Substitutions in a minibinder against an actinomycete helix-turn-helix protein

The starting design was a 69-residue minibinder with three helices. Its target was a helix-turn-helix domain-containing protein from Actinomycetes, possibly a single domain of it. Modelling could not place the binder on the target with confidence, so it began with no dependable contacts. All structures and outcomes here were computed, and no affinity was measured.

Target: MAEQQRGRRAIEVGPTGETVAANIKRLRDRRGMTTRQLSGVLERAGRAIPASGITRMEKAERVVTADELTALAAALQVNPSALLLPLKDGPAELIEITGVGQVGAERAWDWMDGEMPIAEIKPGDPTGAILQFQVDARPAGRRLQLGVSDG

Starting design: KEYTAEEQYQIIADALAEYQSESNIDKFMDKIRNIFKLSPEQERRLEKFAKHAFKAIAEEMEAEEAAQQ

Folding the sequences together gives this model.
């Protein structure tokens, strides 16, 4: 069947969705899992996705919901960032992110880790901008905290 | 002495303003170590934060110089 027109492609899986698609396939292949095996893991975890649905996700022909993203990350034994970003980490390497555009890969990973805002830092108070982002993005124990002074 | 989050922020911001450049990262780290007992994880986070902050400071200075021309 050569039917190429699919409503899901018209529904606009964006660059992050394409990254997620590629990462699901990469990680499943690395684990030596079939789509049926991954589907079984998901079903036992309480978020069933049929093997055909996983195939469509890997082709970027189906969106991945937030609930599906966390379930897939757990089933593939990674964190959600490992699905959301490509494996690029240098400051000269660029990543395309839905809703953001092109950014440096190092900045994208720092953003995903809750350490740096993704947008350009406003002039005048770069320290405050970074700290404010961390307050909003991380619980207290995961922020920059210096503790008790030693003198 | 324990510091509030705001006091810690101000100490960090004052040190960044004093040193202004990633070339001074070791001096910055030494200043903060002289004030706080830092775990290895806290040192890693502080150094990464400072490198980002110094880069942002440098970009701000470049933009200001361009605007004056």
């Amino acid at each position: 069947m050569a039917e190429q027109q699919r409503g899901r492609r018209a529904i606009e899986v964006g660059p992050t969705g394409e990254t997620v698609a590629a990462n699901i396939k990469r990680l499943r292949d690395r684990r030596g899992m079939t789509t049926r095996q991954l589907s079984g893991v998901l079903e036992r975890a309480g978020r069933a996705i049929p093997a055909s649905g996983i195939t469509r996700m890997e082709k970027a022909e189906r969106v991945v919901t937030a609930d599906e993203l966390t379930a897939l990350a757990a089933a593939l034994q990674v964190n959600p960032s490992a699905l959301l970003l490509p494996l690029k980490d240098g400051p000269a390497e660029l990543i395309e992110i839905t809703g953001v555009g092109q950014v440096g890969a190092e900045r994208a990973w720092d953003w995903m880790d809750g350490e740096m805002p993704i947008a350009e830092i406003k002039p005048g108070d770069p320290t405050g901008a970074i700290l404010q982002f961390q307050v909003d993005a991380r619980p207290a124990g995961r922020r920059l905290q210096l503790g008790v002074s030693d003198g | 002495k324990e510091y509030t989050a705001e006091e810690q922020y101000q100490i960090i911001a004052d040190a960044l303003a004093e040193y202004q450049s990633e070339s001074n990262i070791d001096k910055f780290m030494d200043k903060i170590r002289n004030i706080f007992k830092l775990s290895p994880e806290q040192e890693r986070r502080l150094e990464k934060f400072a490198k980002h902050a110094f880069k942002a400071i440098a970009e701000e200075m470049e933009a200001e110089e361009a605007a004056q021309q």

Each trial was made from the best design so far and compared with it. Substitutions are always in the binder, and residues numbered above 100 are always the target's.

Trial 1. Here I32M in helix 2 was examined with A53S and E60R in helix 3, none of the old residues having a known partner. Predicted binding was essentially unaffected. Ser53 lay against the target's Thr127 and Arg60 against Pro123 and Pro126, while Met32 found no lasting contact. These contacts brought no clear advantage, and the starting design was retained.

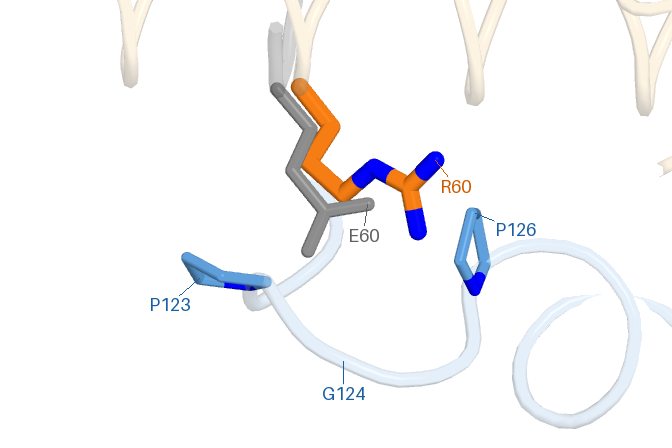
E60R near the target's Pro123, Gly124 and Pro126, with the old side chain gray, the new one orange and target residues blue. Dashes in these pictures mark polar contacts in a single prediction; the text follows the consensus of the predictions, so the two can differ.

Trial 2. K37S, in the loop before helix 3, was combined with R44Y and E47L in that helix, removing charges with no established role. The modelled consequence for complex formation was no real difference. The binder's placement stayed uncertain, and the set was dropped.

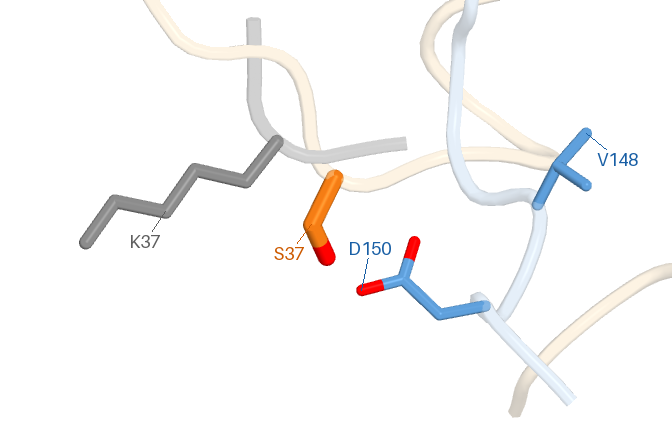
K37S with the target's Val148 and Asp150.

Trial 3. K48R exchanged one positive side chain for another in helix 3, where the lysine had no assignable contact. It was predicted to be neutral and was not kept. Arginine offers more hydrogen-bond donors, but here that did not settle the binder on the target.

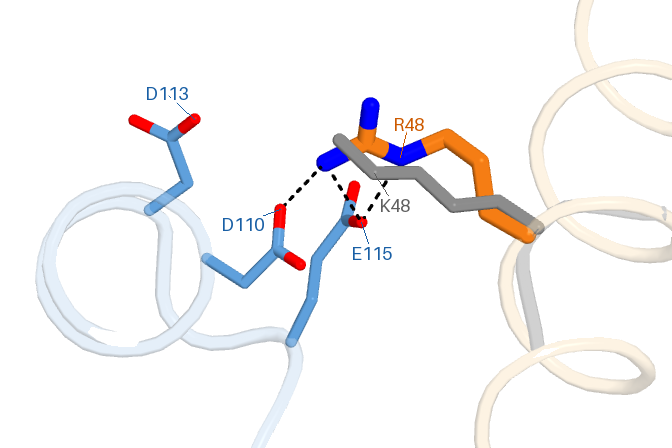
K48R with the target's Asp110, Asp113 and Glu115.

Trial 4. Y9I in helix 1 went in with K48Y and F49I in helix 3, again at positions without known partners. The predicted call was reduced binding, and the set was discarded. With neither version reliably placed, contacts could not explain the decline.

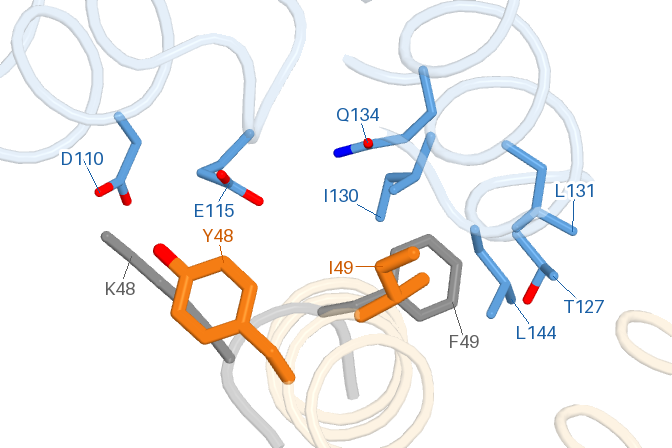
F49I and K48Y with target residues including Asp110, Glu115, Ile130 and Leu144.

Trial 5. Here F36M, in the loop after helix 2, was examined with K48W and F49Y, all replacing residues of undefined role. Predicted binding was diminished, so the starting design stood. The pose remained unresolved. Like trial 4, this set removed both Lys48 and Phe49, hinting that at least one was useful.

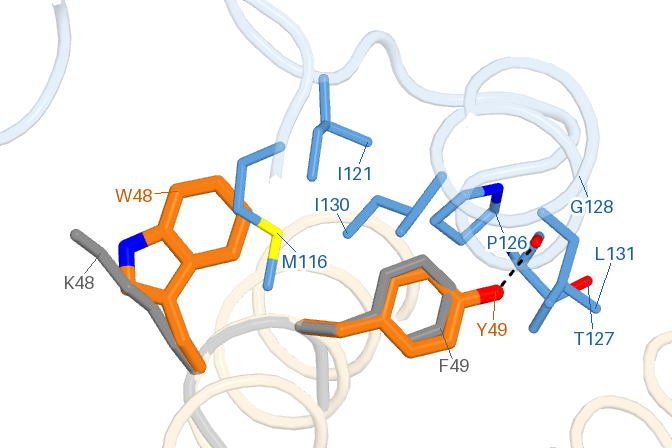
F49Y and K48W with target residues including Met116, Thr127 and Ile130, the old binder laid onto the new pose.

Trial 6. E2R and Y3R at the amino terminus accompanied E60Q in helix 3, where no contacts had been established. Modelled complex formation showed little difference, and nothing was carried forward. Arg2 had no stable partner and Arg3 only grazed the target's Ser149. Gln60 hydrogen-bonded to the backbone of Lys122 and rested on Pro123.

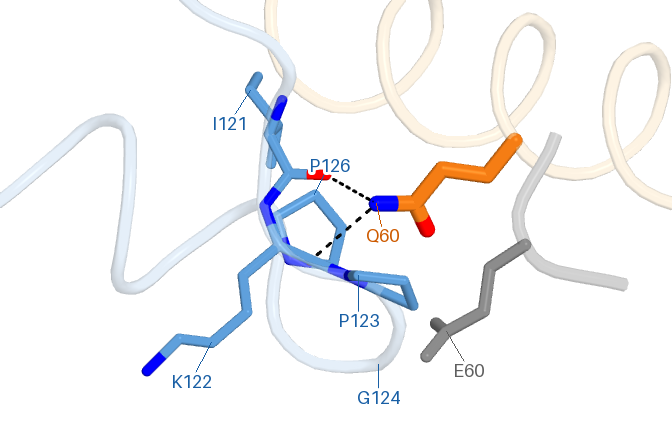
E60Q with the target's Ile121 to Gly124 and Pro126.

Trial 7. E60Q was applied alone to the still unplaced Glu60. It was predicted to be neutral and was not adopted. Gln60 again bonded to the target's Lys122 backbone, lying against Pro123 and Pro126. A foothold at this end of helix 3 was apparently insufficient by itself.

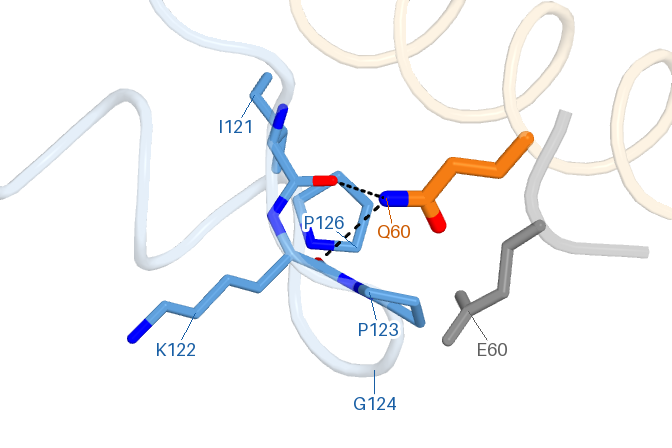
E60Q beside the target's Ile121, Lys122, Pro123, Gly124 and Pro126.

Trial 8. I12L and A13S in helix 1 were joined by A56V in helix 3, none at a position with a defined contact. The predicted call was greatly enhanced binding, and this became the best design so far. The binder now had a defined seat: Leu12 met the target's Leu146, Ser13 brushed Thr127, and Val56 nestled against Ile121 and Pro126. Nonpolar contacts from separate helices may have fixed its orientation, although no substitution could be credited individually.

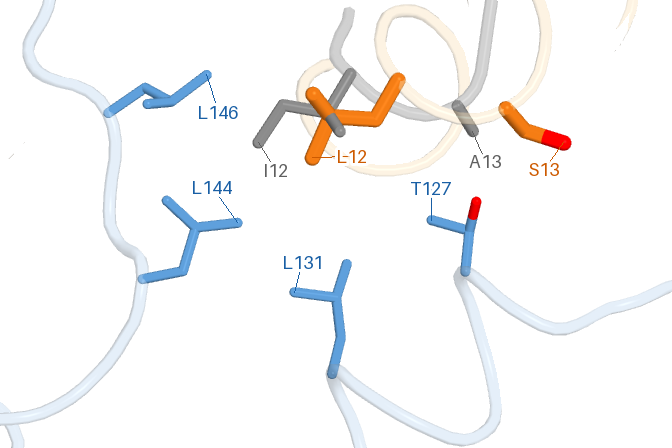
I12L and A13S with the target's Thr127, Leu131, Leu144 and Leu146.

Trial 9. Here Q8P, F36M and L46A were examined. Gln8 in helix 1 had lain against the target's Leu146 and bonded to its backbone, Phe36 had also touched Leu146, and Leu46 in helix 3 had touched Leu144. Predicted binding was severely diminished, and the set was rejected. The defined pose disappeared. Proline can disrupt a helix and alanine leaves a gap where leucine was, so weakened cover of both target leucines was a plausible cause.

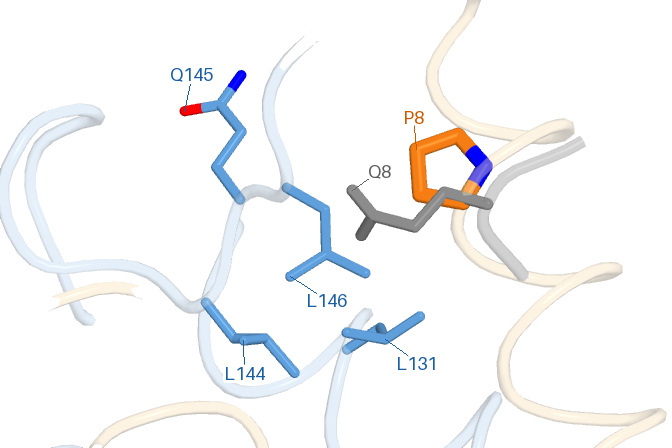
Q8P with the target's Leu131 and Leu144 to Leu146, the variant laid onto the earlier design's pose.

Trial 10. E60V replaced a glutamate that now hydrogen-bonded to the target's Gly124 backbone. The modelled consequence was no appreciable difference, and it was not kept. Val60 settled against Ile121 and Pro126 as the binder shifted. The binder's Tyr9 left Asp125 and Thr127 for Val135, while Leu12 reached Leu131 and Leu16 reached Thr127. Gains and losses seemed to cancel.

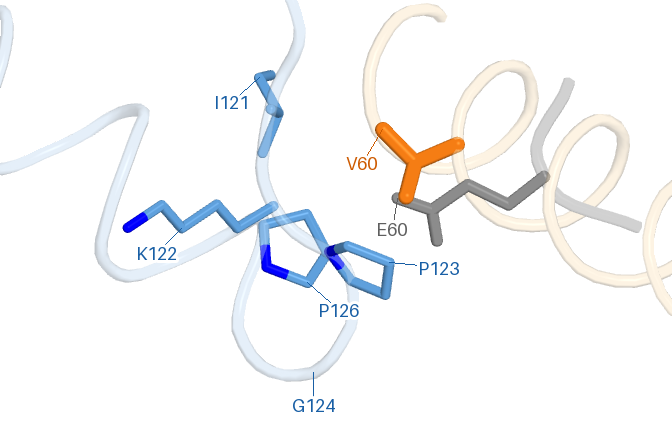
E60V with the target's Ile121 to Gly124 and Pro126.

Trial 11. E60Q was applied to the same glutamate, with its bond to the target's Gly124. It was predicted to be neutral, leaving the trial 8 design in place. Gln60 bonded instead to the backbones of Ile121 and Lys122 and touched Pro123. The binder's Glu59 lost its salt bridge to Arg107, which may have offset any benefit.

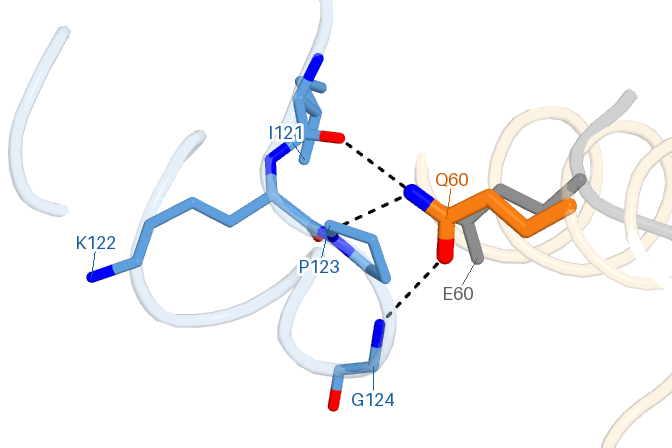
E60Q with the target's Ile121 to Gly124.

Trial 12. Q8L, I35K and K37R were tried together. Gln8 had engaged the target's Leu146, Ile35 in helix 2 had skimmed Ser149, and Lys37 had formed a salt bridge with Asp150. The predicted call was little change, and the set was left behind. Leu8 contacted Leu131 and Leu146, Lys35 had no persistent partner, and Arg37 only brushed Gly147 and Val148. The binder's Tyr3 picked up Leu146, while Leu12 moved from Leu146 to Leu131. Added packing perhaps compensated for lost polar contacts.

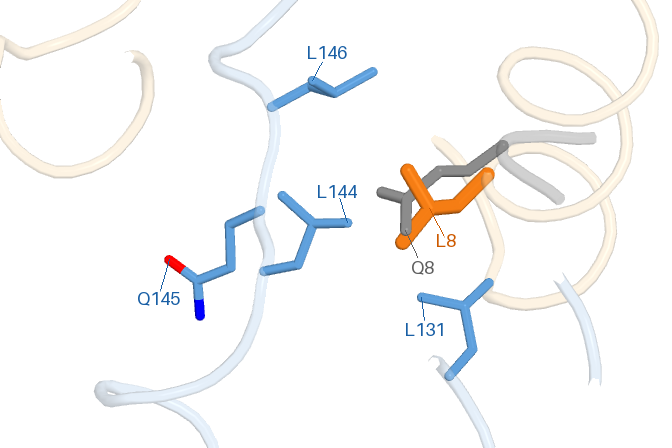
Q8L with the target's Leu131, Leu144, Gln145 and Leu146.

Trial 13. Here K1S, R45Y and F49L were examined. Lys1 had hydrogen-bonded to the target's Ser149. In helix 3, Arg45 had bonded to the Arg142 backbone and lain along Arg142 and Leu144, close to the like-charged Arg138, while Phe49 had spanned Thr127, Ile130 and Leu144. Predicted binding was diminished, and none was kept. Ser1 made only glancing contact, Tyr45 turned toward Glu115 and Met116 while still touching Leu144, and Leu49 reached just Ile130 and Leu131. The binder's Arg44 gained a salt bridge, but Lys55 and Glu59 lost theirs. Leucine may have covered the nonpolar patch less well than the ring.

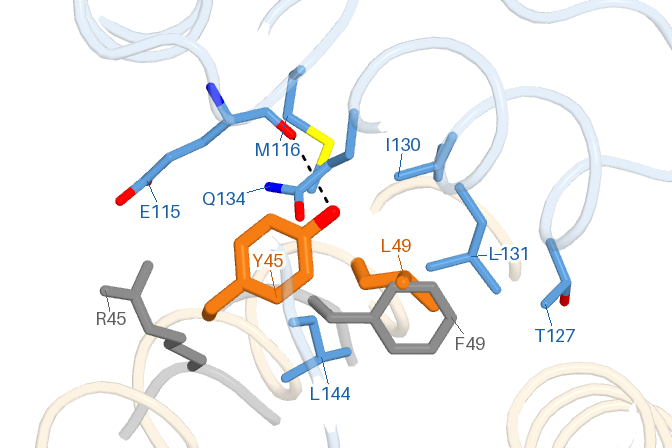
R45Y and F49L with target residues including Glu115, Met116, Ile130, Leu131 and Leu144.

Trial 14. Y9L removed a helix 1 tyrosine that hydrogen-bonded to the target's Asp125 and also lay across Thr127, Gly128 and Leu131. The modelled consequence was a loss, so it was dropped. Leu9 made only faint contacts, and the binder's Arg45 and Glu59 lost their links to Arg142 and Arg107. Giving up the ring and hydroxyl with nothing in return was the likely cost.

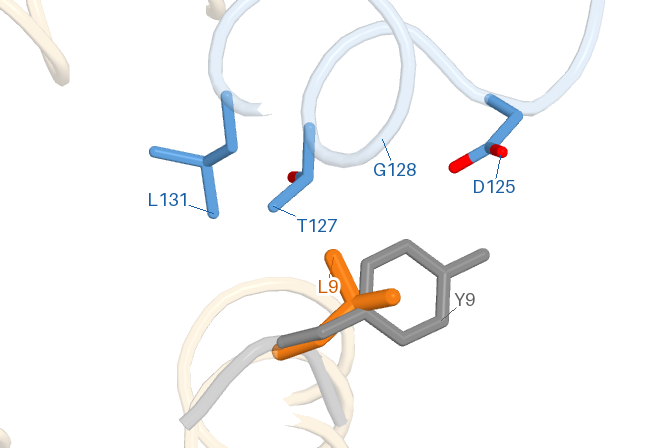
Y9L with the target's Asp125, Thr127, Gly128 and Leu131.

Trial 15. F36W, R45W and F49S altered the residues facing the target's Leu146, Arg142 and Leu144, and the patch around Ile130. Applied to this binder, they were predicted to be detrimental and were discarded. The binder took a different pose, with Trp36 on Pro126, Trp45 on Thr127, and Ser49 against Gly128 and bonded to the Thr127 backbone. Added bulk and the loss of the Phe49 ring probably spoiled the earlier fit.

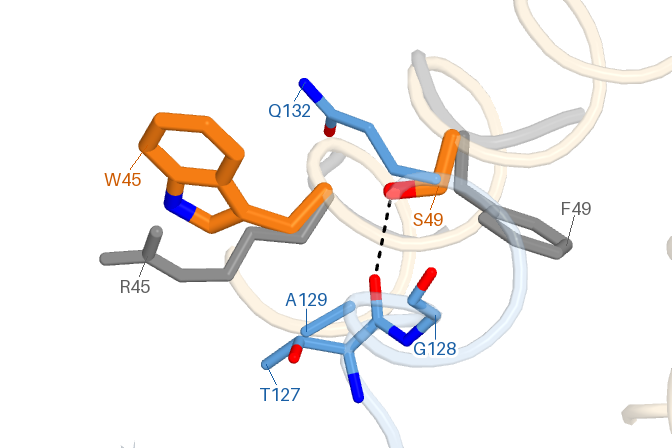
F49S and R45W with the target's Thr127, Gly128, Ala129 and Gln132, the old binder laid onto the new pose.

Trial 16. Y9V, K48R and H52N came together. Tyr9 had held the target's Asp125 and its neighbours, while in helix 3 Lys48 had paired with Glu115 and His52 had touched Met116. The predicted call was enhanced binding, and all were carried forward. Arg48 formed salt bridges with Asp110, Asp113 and Glu115 despite the nearby Arg138. Asn52 kept Met116, Val9 only grazed Thr127 and Leu131, and Leu12 gained Thr127, though Glu59 lost Arg107. Since leucine at position 9 had been costly, arginine's broad reach across the acidic cluster was the likeliest source of the gain. That remained an inference, as K48R alone had done nothing for the unseated starting design.

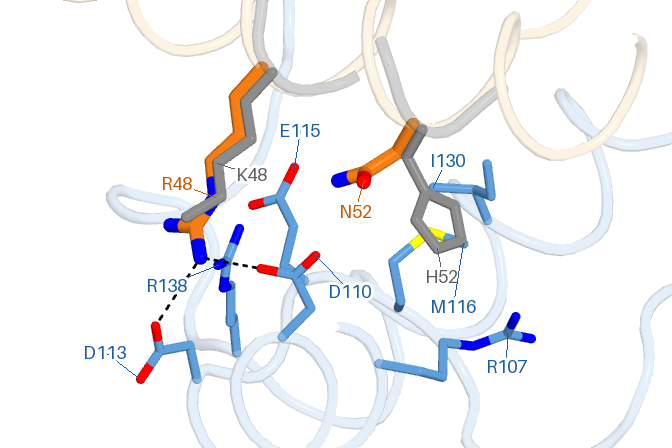
K48R and H52N with target residues including Asp110, Asp113, Glu115, Met116 and Arg138.

Trial 17. Here E60Q was examined on the new background, where Glu60 touched the target's Pro123 and bonded to the Gly124 backbone. Predicted binding was enhanced, and the substitution was kept. Gln60 preserved those contacts and added a bond to the Lys122 backbone. An amide can donate to backbone carbonyls, which a charged carboxylate cannot. Unlike in trial 11, the Gly124 bond survived and there was no Glu59 salt bridge to lose, which may explain the different result.

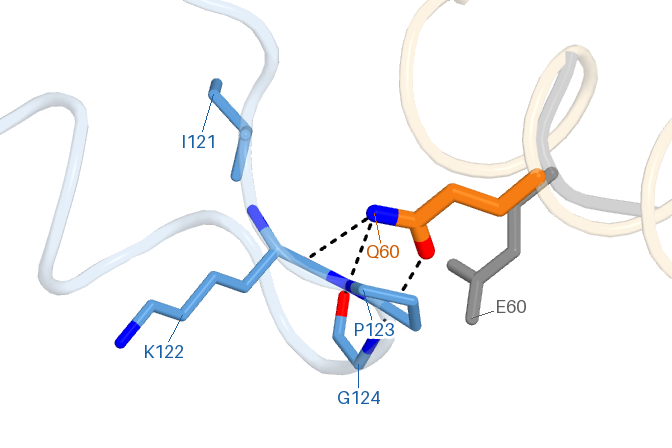
E60Q beside the target's Ile121, Lys122, Pro123 and Gly124.

Trial 18. E2V, L16V and I35V changed residues on the fringe. Glu2 had skimmed the target's Val148, Leu16 in helix 1 Asp125 and Thr127, and Ile35 Ser149 and Asp150. The modelled consequence was a gain, and all were retained. Val2 and Val16 stayed marginal, while Val35 bonded through its backbone to Ser149 and Lys1 lost such a bond. The binder's Val9 and Ser13 pressed closer to Leu131 and Thr127. Smaller side chains may have let helix 1 settle, but the contacts did not clearly account for the gain.

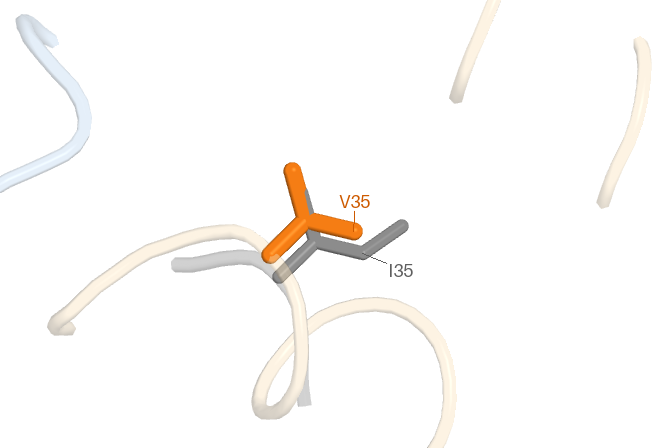
I35V, with no target residue close enough to be drawn.

Trial 19. Q8L, R48H and Q60W replaced the glutamine on the target's Leu146, the arginine at the acidic cluster, and the glutamine bonded to Lys122 and Gly124. They were predicted to be strongly detrimental and were rejected. Leu8 still met Leu146, and Trp60 spread from Ile121 to Pro126, bonding to the Ile121 backbone. His48 merely touched Glu115, and the binder's Val9 lost Leu131. Shorter and mostly uncharged, histidine made no salt bridges, probably the main cost, although tryptophan's bulk could have contributed.

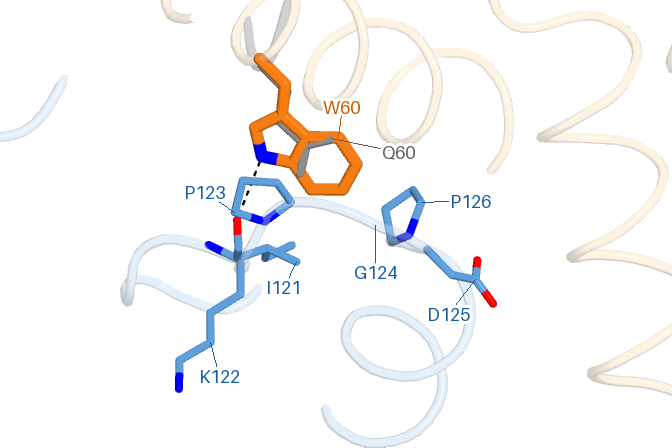
Q60W with the target's Ile121 to Pro126.

The best design overall was that of trial 18, carrying E2V, Y9V, I12L, A13S, L16V, I35V, K48R, H52N, A56V and E60Q. It had a confidently modelled interface and was predicted to bind far better than the start.

Final design: KVYTAEEQVQILSDAVAEYQSESNIDKFMDKIRNVFKLSPEQERRLERFAKNAFKVIAEQMEAEEAAQQ

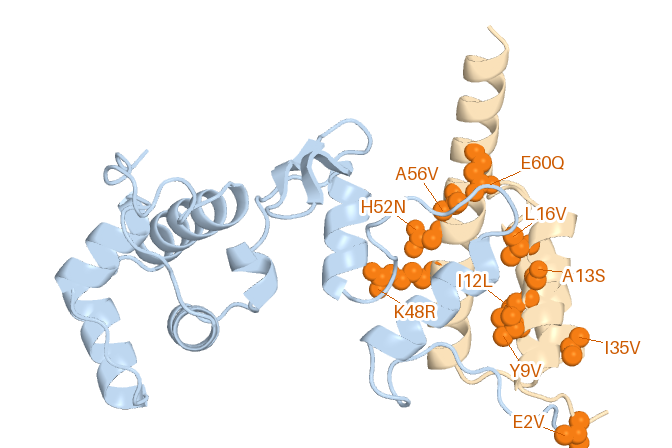
The whole final complex, with the target pale blue, the binder pale orange and side chains differing from the start as orange spheres.

The predictions favored a nonpolar centre, with the binder's Phe49 across the target's Thr127, Ile130, Leu131 and Leu144, Leu46 on Leu144, and Leu12 and Phe36 on Leu146. Val56 and Ile57 covered Pro126, with Val56 also reaching Ile121, and Val9 met Leu131.

Around that centre they favored arginine at binder position 48 for the target's Asp110, Asp113 and Glu115, with Lys55 pairing with Glu106. Exposed target backbone suited hydrogen-bond donors: Arg45 at Gly141 and Arg143, Gln42 at Gln145, and Gln60 at Lys122 and Gly124. A small polar Ser13 bonded to Asp125. Arg48 and Gln60 featured in gains only once the binder was seated.

The predictions disfavored leucine in place of Tyr9, and every combination that replaced Phe36, Arg45 or Phe49, put an aromatic side chain at position 48, or brought proline into helix 1 while shortening Leu46. Most of those substitutions were never isolated, so they are cautions rather than rules.